# Designing a helical binder for an ArsR-type domain

How can a small protein hold a mostly helical surface where leucines, valines and alanines lie beside charged side chains? Covering nonpolar groups is favorable, but stripping water from a charge is costly unless it finds a partner. This problem is posed by an HTH ArsR-type domain-containing protein from Loktanella, whose sequence here may be just one domain.

Target sequence: MIMDENALAAAATVLHEMGGTVRLSVLCALRGGPRTVSQLQGAVDVPQALVSNHLRRLRAAGLVRSDRSPDDARIIFYSIADDRIHRVLDALSL

Starting binder, a 64-residue minibinder: SLEDDVLIMIAVLIIRGGIEPSPEETAKLLKKALEKAKKEAEKGGRKEAVRKVFEEFAKELEKQ

A model of the two together, with the target as the first chain:
């Protein structure tokens, strides 16, 4: 079945956002479980403002989700929201 | 779904190839891959269709 033009454009955006080197590294780091921005910054070794921007893009594309800590609402955890990410990373041996 | 399998296939090809196509180039690749996968799936099984399209598009991405 061929997707309509809107669904195709949305899928193309998802692929484009997933393919960035830093964003791919962020997704790999999230396979181990939910992470804060500070934890991701440590794992991918880039400035925190860049990590935050990449997370915003990944969230907008539906690839990650954010949740506030039940113990402290100032703390935000990020996690993978699209199960297809795991299949892509597995196929890449990551 | 066939669409998911094709989307994952294209993602793998792009990342392994070390290229970053524009969103427009990516949409063209995805559209072509979906059209071919649908035609191949009508002739045979879904798994074989995805495999054939994967091999064909790996060659096309090498041109970029």
């Amino acid at each position: 079945m061929i997707m309509d033009e809107n669904a195709l454009a949305a899928a193309a955006t998802v692929l484009h956002e997933m393919g960035g080197t830093v964003r791919l590294s962020v997704l790999c780091a999230l396979r181990g479980g939910p992470r804060t921005v500070s934890q991701l910054q440590g794992a991918v070794d880039v400035p925190q403002a860049l990590v935050s921007n990449h997370l915003r893009r990944l969230r907008a594309a539906g690839l990650v989700r954010s949740d506030r800590s039940p113990d402290d609402a100032r703390i935000i955890f990020y996690s993978i929201a699209d199960d297809r990410i795991h299949r892509v990373l597995d196929a890449l041996s990551l | 779904s066939l669409e998911d399998d094709v989307l994952i296939m294209i993602a793998v090809l792009i990342i392994r190839g070390g290229i970053e196509p524009s969103p427009e180039e990516t949409a063209k690749l995805l559209k072509k891959a979906l059209e071919k996968a649908k035609k191949e799936a009508e002739k045979g099984g879904r798994k074989e269709a995805v495999r054939k399209v994967f091999e064909e598009f790996a060659k096309e991405l090498e041109k970029q």

Nothing here was made or tested in a laboratory; all structures and binding effects are predictions.

Each mutant is built from and compared with the baseline, the best design so far. Residues belong to the binder unless labelled as the target's.

## Mutant 1

Q: What does E3→D/L30→K do?

A: Predicted affinity decreases sharply, and the binder can no longer be placed reliably. In the baseline, E3 in helix 1 touches target M3, and L30 in helix 2 rests on target L8. Putting lysine's charge against that leucine is a plausible cause, although the shorter D3 may contribute.

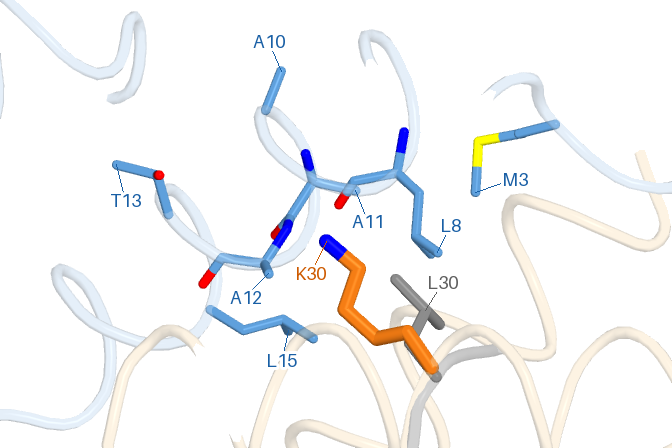
L30→K overlaid on the baseline pose near target L8, A11 and A12, with the old side chain gray, the new one orange and target residues blue. Dashes in these pictures mark polar contacts in a single prediction; some don't hold up in repeat predictions, and the text doesn't count them.

## Mutant 2

Q: How does D4→E/A27→K/A41→P fare?

A: It is predicted to bind better and becomes the baseline. In helix 1, the longer E4 moves its salt bridge from target R84 to R87 while touching both. In helix 2, A27 hardly reached the target, whereas K27 pairs with target E5 and lies along target L8. L7 also gains target R84, and loop position 41 stays off the interface. Longer charged side chains seem to suit these partners, but no substitution can be credited alone.

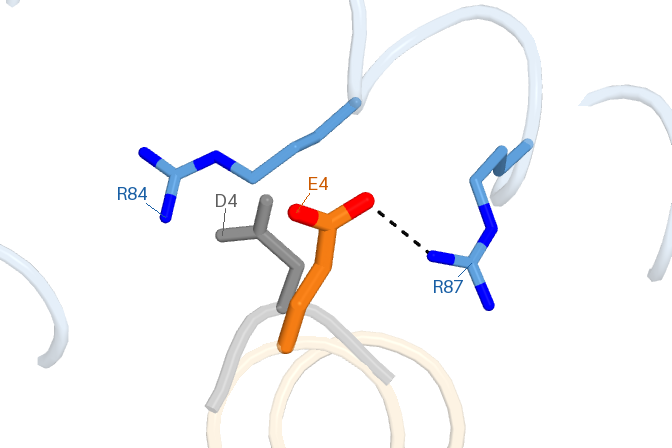
D4→E beside target R84 and R87.

## Mutant 3

Q: What follows from E4→Q/A11→N/K27→A?

A: The mutant is far less likely to bind, by the model, and has no dependable pose. It removes the charges that paired with target R87 and E5. It also puts a polar amide in helix 1 where A11 met target V88. Any of these could be responsible.

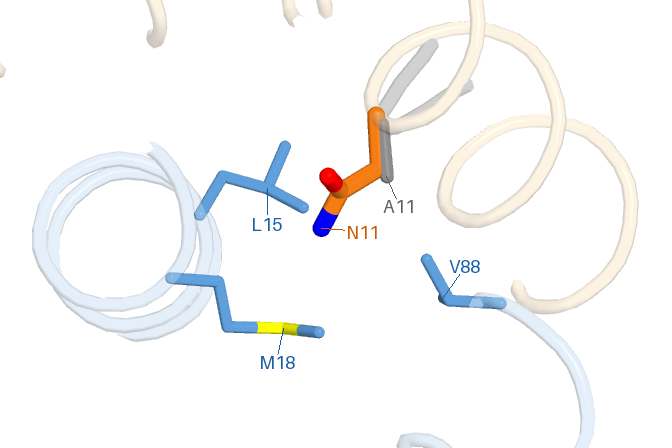
A11→N with target L15, M18 and V88.

## Mutant 4

Q: What is the effect of D5→S/A11→E?

A: The pair is predicted to be strongly deleterious, leaving the binder's position unresolved. Serine cannot keep the salt bridge from D5, in helix 1, to target R87. Glutamate, like asparagine before it, may be too large and polar for the spot against target V88.

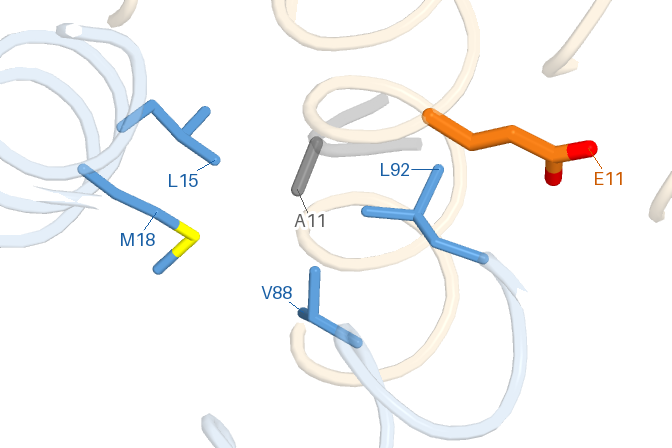
A11→E superimposed on the baseline pose, with target L15, M18, V88 and L92.

## Mutant 5

Q: What happens with D5→M/L7→R/L30→E?

A: These substitutions are predicted to destabilize the complex severely, and no trustworthy pose emerges. L7 in helix 1 covered target A11, L15 and R84, while L30 covered target L8 and A11. Charging both probably spoils a nonpolar patch, and R7 may repel target R84. The D5 charge disappears too.

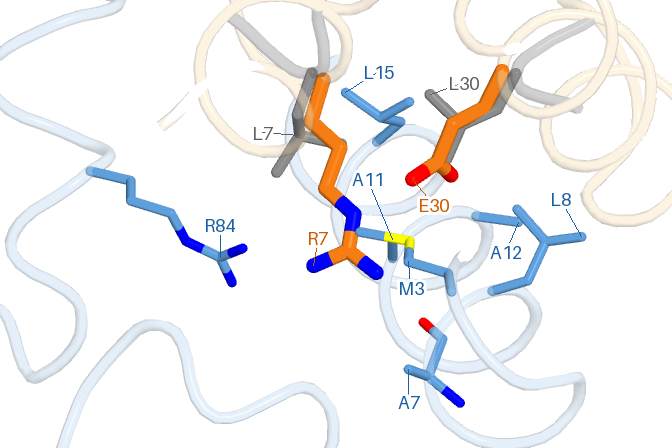
L7→R and L30→E overlaid on the baseline pose, with target L8, A11, L15 and R84.

## Mutant 6

Q: How does D5→W/R16→Y/P21→H compare?

A: It is predicted to bind much worse, with no reliable placement. D5 paired with target R87, R16 in helix 1 hydrogen-bonded to the backbone of target A91 and touched target L92, and the loop backbone at P21 bonded to target H16. Bulky rings may disturb any of these polar links.

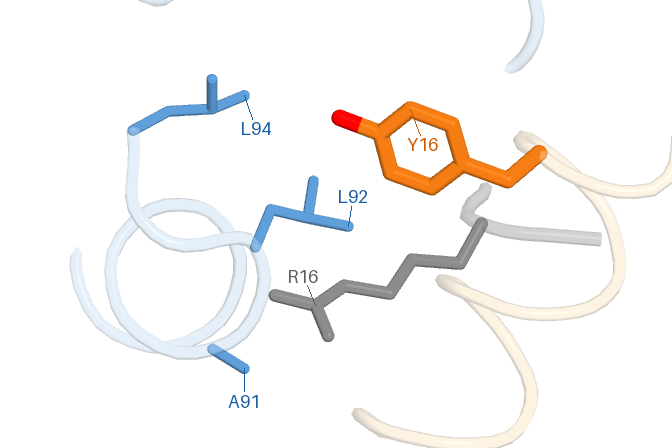
R16→Y near target A91, L92 and L94.

## Mutant 7

Q: What does the model make of I8→V/I10→R/P23→A?

A: Predicted affinity decreases greatly, and the pose becomes uncertain. In helix 1, I8 lay against target R84, R87 and V88, and I10 against target L15. P23 in helix 2 touched target H16. Arginine beside the target's leucine is the likeliest chemical mismatch, though it is not tested alone.

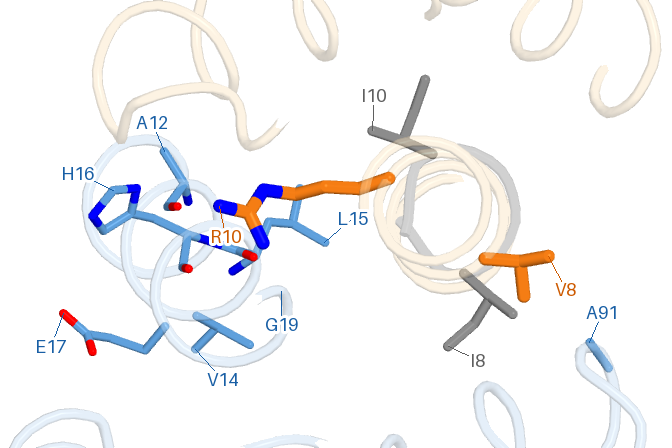
I8→V and I10→R laid over the baseline pose, with target V14, L15, H16 and A91.

## Mutant 8

Q: What results from I8→L/I15→T?

A: The binder is much less likely to bind, by the model, and finds no convincing pose. Leucine keeps position 8 nonpolar but reshapes it. I15, in helix 1, reached target L24 and L92, and the smaller, polar threonine probably covers those leucines poorly.

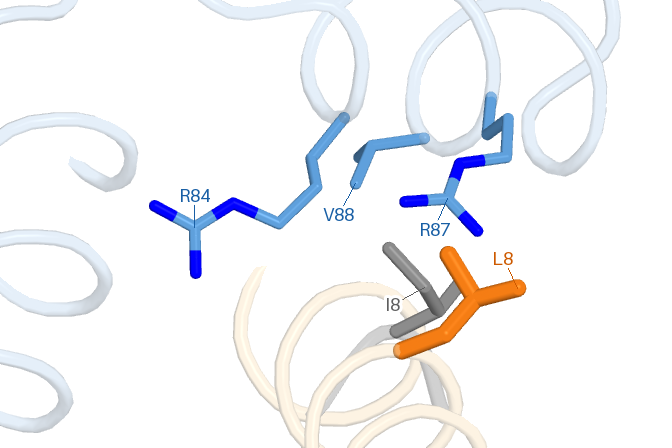
I8→L beside target R84, R87 and V88.

## Mutant 9

Q: Where does L7→F/P23→E lead?

A: The pair is predicted to stabilize the complex and is carried forward. F7 keeps target A11, L15 and R84 and adds target V14, suggesting room for a broad ring. E23 retains target H16 and adds a hydrogen bond to target T13, while K27 gains target A12. Either substitution could supply the benefit.

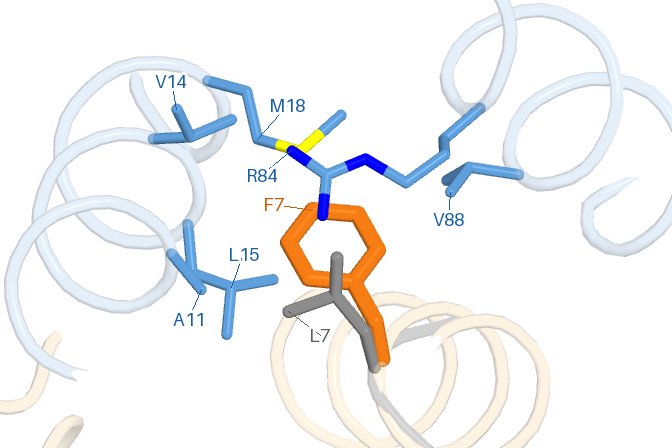
L7→F among target A11, V14, L15, M18, R84 and V88.

## Mutant 10

Q: How does I10→L/T26→A affect binding?

A: The mutant is predicted to bind worse. L10 meets target L15 more fully than I10 did, and I14 and E20 gain target L15 and G19, respectively. However, shortening T26 in helix 2 loses target L15 while keeping target A12, and K31 loses a salt bridge to target E5. The losses apparently outweigh the gains.

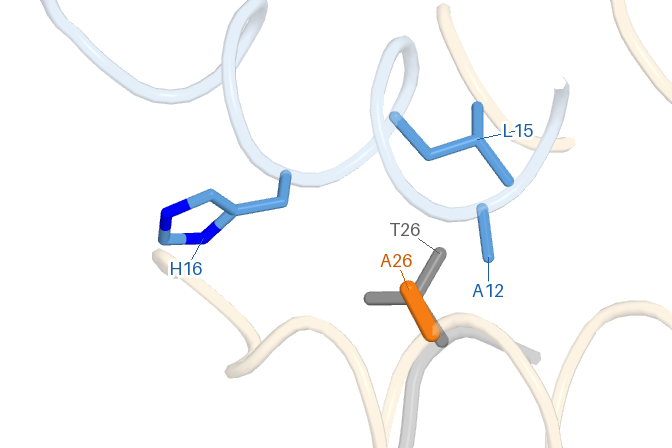
T26→A with target A12, L15 and H16.

## Mutant 11

Q: What is the outcome of E3→V/I8→T/E23→Y?

A: Predicted affinity increases, making this the baseline. V3 adds target I2 to target M3, a sensible nonpolar match. Y23 trades the hydrogen bond with target T13 for one to the backbone of target A9, and lies across target A12, T13 and H16. F7 gains target V88, and V12 gains target A91. The improvement comes even though T8 only grazes the target, E4 loses target R84 and T26 loses target A12.

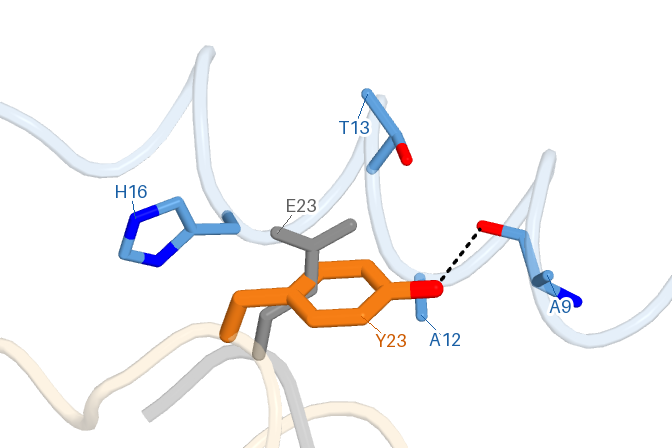
E23→Y beside target A9, A12, T13 and H16.

## Mutant 12

Q: What about T26→A/G44→E/V53→T?

A: The set is predicted to be deleterious. Positions 44 and 53, in helix 3, make no lasting target contact. A26 keeps target L15 and adds target A12, so its own contacts do not explain the decline. Elsewhere, F7 loses target M18, K27 loses target A9, and Y23 touches target A9 without its hydrogen bond. Both mutants containing A26 decline, hinting that threonine helps position its neighbors.

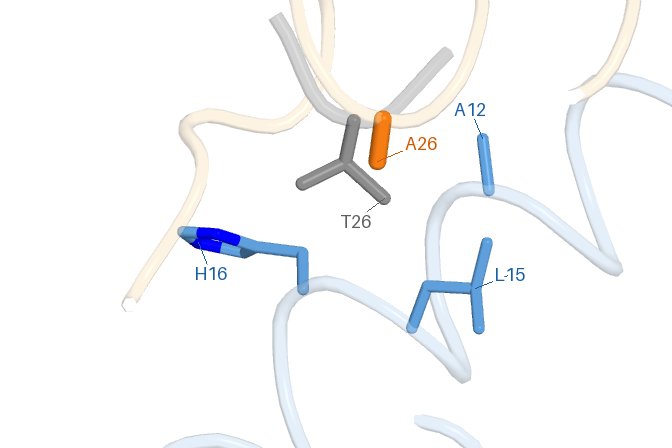
T26→A alongside target A12, L15 and H16.

## Mutant 13

Q: How does L30→V/K31→V/K38→I perform?

A: It is predicted to destabilize the complex greatly. Along helix 2, both valines still touch target L8, but position 30 loses target A11 and position 38 loses target I2. F7 also slips off target M18 and V88, and V12 off target A91, although T26 regains target A12. Valine may be too short at position 30, and these β-branched residues may also weaken the helix.

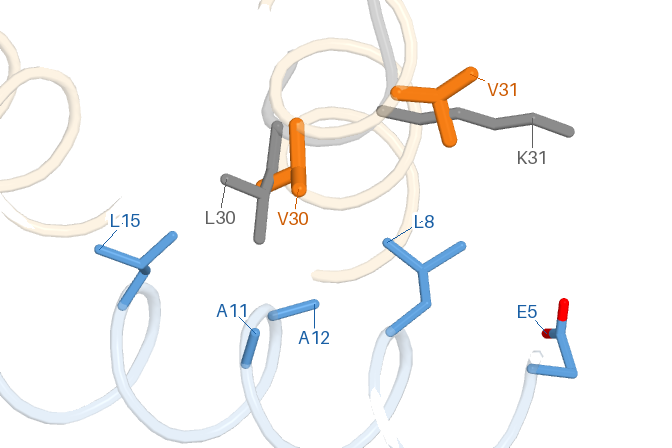
L30→V and K31→V near target E5, L8, A11 and A12.

## Mutant 14

Q: What does Y23→E/K38→E/R51→K change?

A: It is predicted to be roughly neutral, so the baseline stays. E23 hydrogen-bonds to target T13 instead of target A9 and gives up target A12, which T26 picks up. E38 still touches target I2, and position 51 in helix 3 remains off the interface. Tyrosine thus appears replaceable.

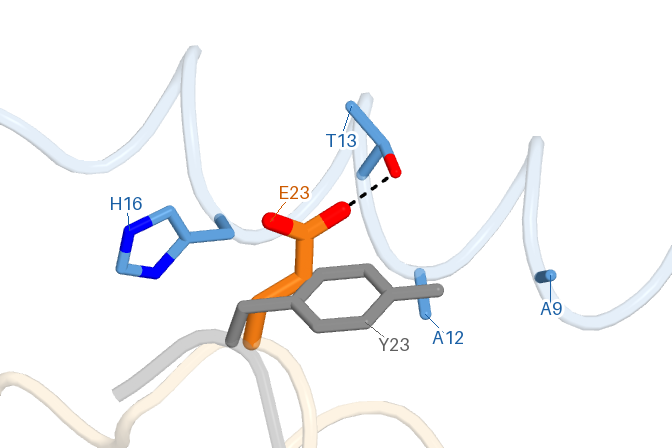
Y23→E with target A9, A12, T13 and H16.

## Mutant 15

Q: What comes of V12→W/I14→F/R16→N in helix 1?

A: The mutant is predicted to bind far worse, with no credible pose. Tryptophan may crowd target A91 and L92, where V12 fitted, and asparagine may be too short to reproduce R16's bond to the target backbone. I14 had no persistent target contact, so the role of F14 is unclear.

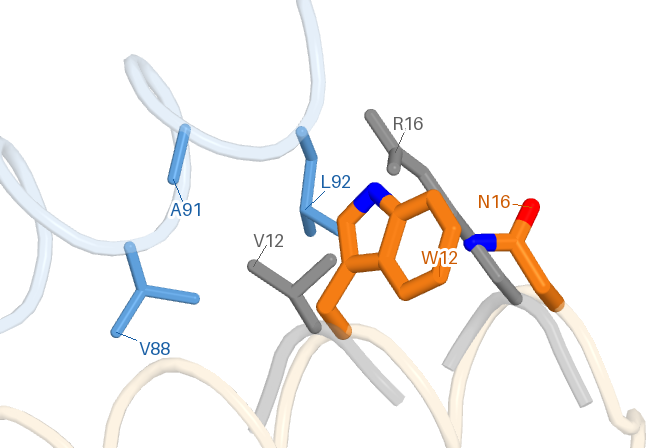
V12→W and R16→N near target V88, A91 and L92.

## Mutant 16

Q: What is the effect of T8→V/Y23→P/K38→E?

A: Predicted affinity is essentially unchanged, and the baseline stands. V8 settles against target R87 and V88, whereas P23 keeps only target H16 and E38 just brushes target M1 and I2. F7 loses target A11 and V88, V12 shifts from target A91 to V88, and E4 and T26 regain target R84 and A12, respectively. These shifts may offset one another. Since V8 is tolerated here, it probably does not explain mutant 7 by itself.

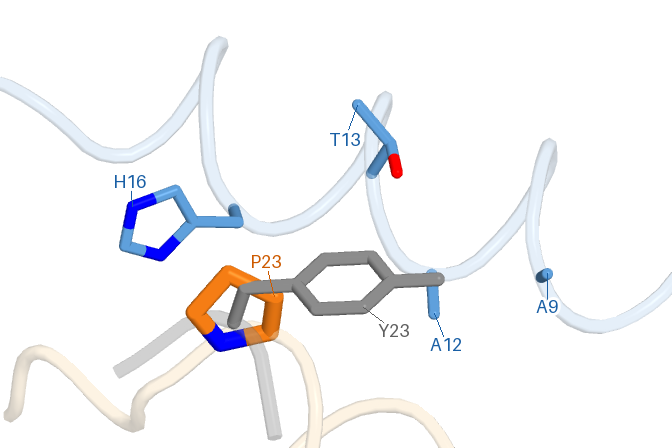
Y23→P beside target A9, A12, T13 and H16.

## What this target wants

The best design is mutant 11, which carries E3→V/D4→E/L7→F/I8→T/P23→Y/A27→K/A41→P relative to the start. It is predicted to bind far better than the starting binder, with a confidently modelled interface.

Final sequence: SLVEDVFTMIAVLIIRGGIEPSYEETKKLLKKALEKAKKEPEKGGRKEAVRKVFEEFAKELEKQ

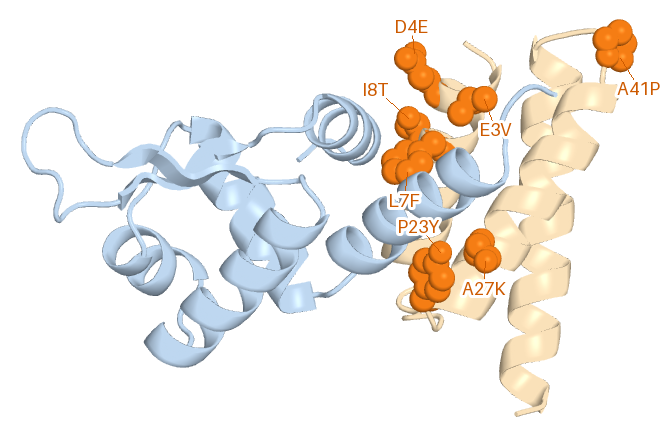
The final complex, with the target pale blue, the binder pale orange and side chains that differ from the start as orange spheres.

Because substitutions came in groups, individual preferences are inferences. The predictions favor a nonpolar center: an aromatic F7 over target A11, V14, L15, M18 and V88, a small A11 against target V88, a compact V12 at target A91 and L92, and a full-sized I15 at target L24 and L92. I10 and T26 border target L15, L30 covers target L8 and A11, and V3 meets target I2 and M3.

Around this center, they favor long charged side chains: E4 near target R87, K27 paired with target E5, and R16 bonded to the backbone of target A91. Position 23 accepts tyrosine, glutamate or proline, position 8 threonine or valine, and position 38 lysine or glutamate.

The predictions argue against charged or polar replacements at 7, 10, 11, 15 and 30, a bulky ring at 12, and shortening 26 or 30. Every mutant replacing D5 or R16 also falls sharply in predicted affinity, always alongside other substitutions, so keeping both is the cautious choice.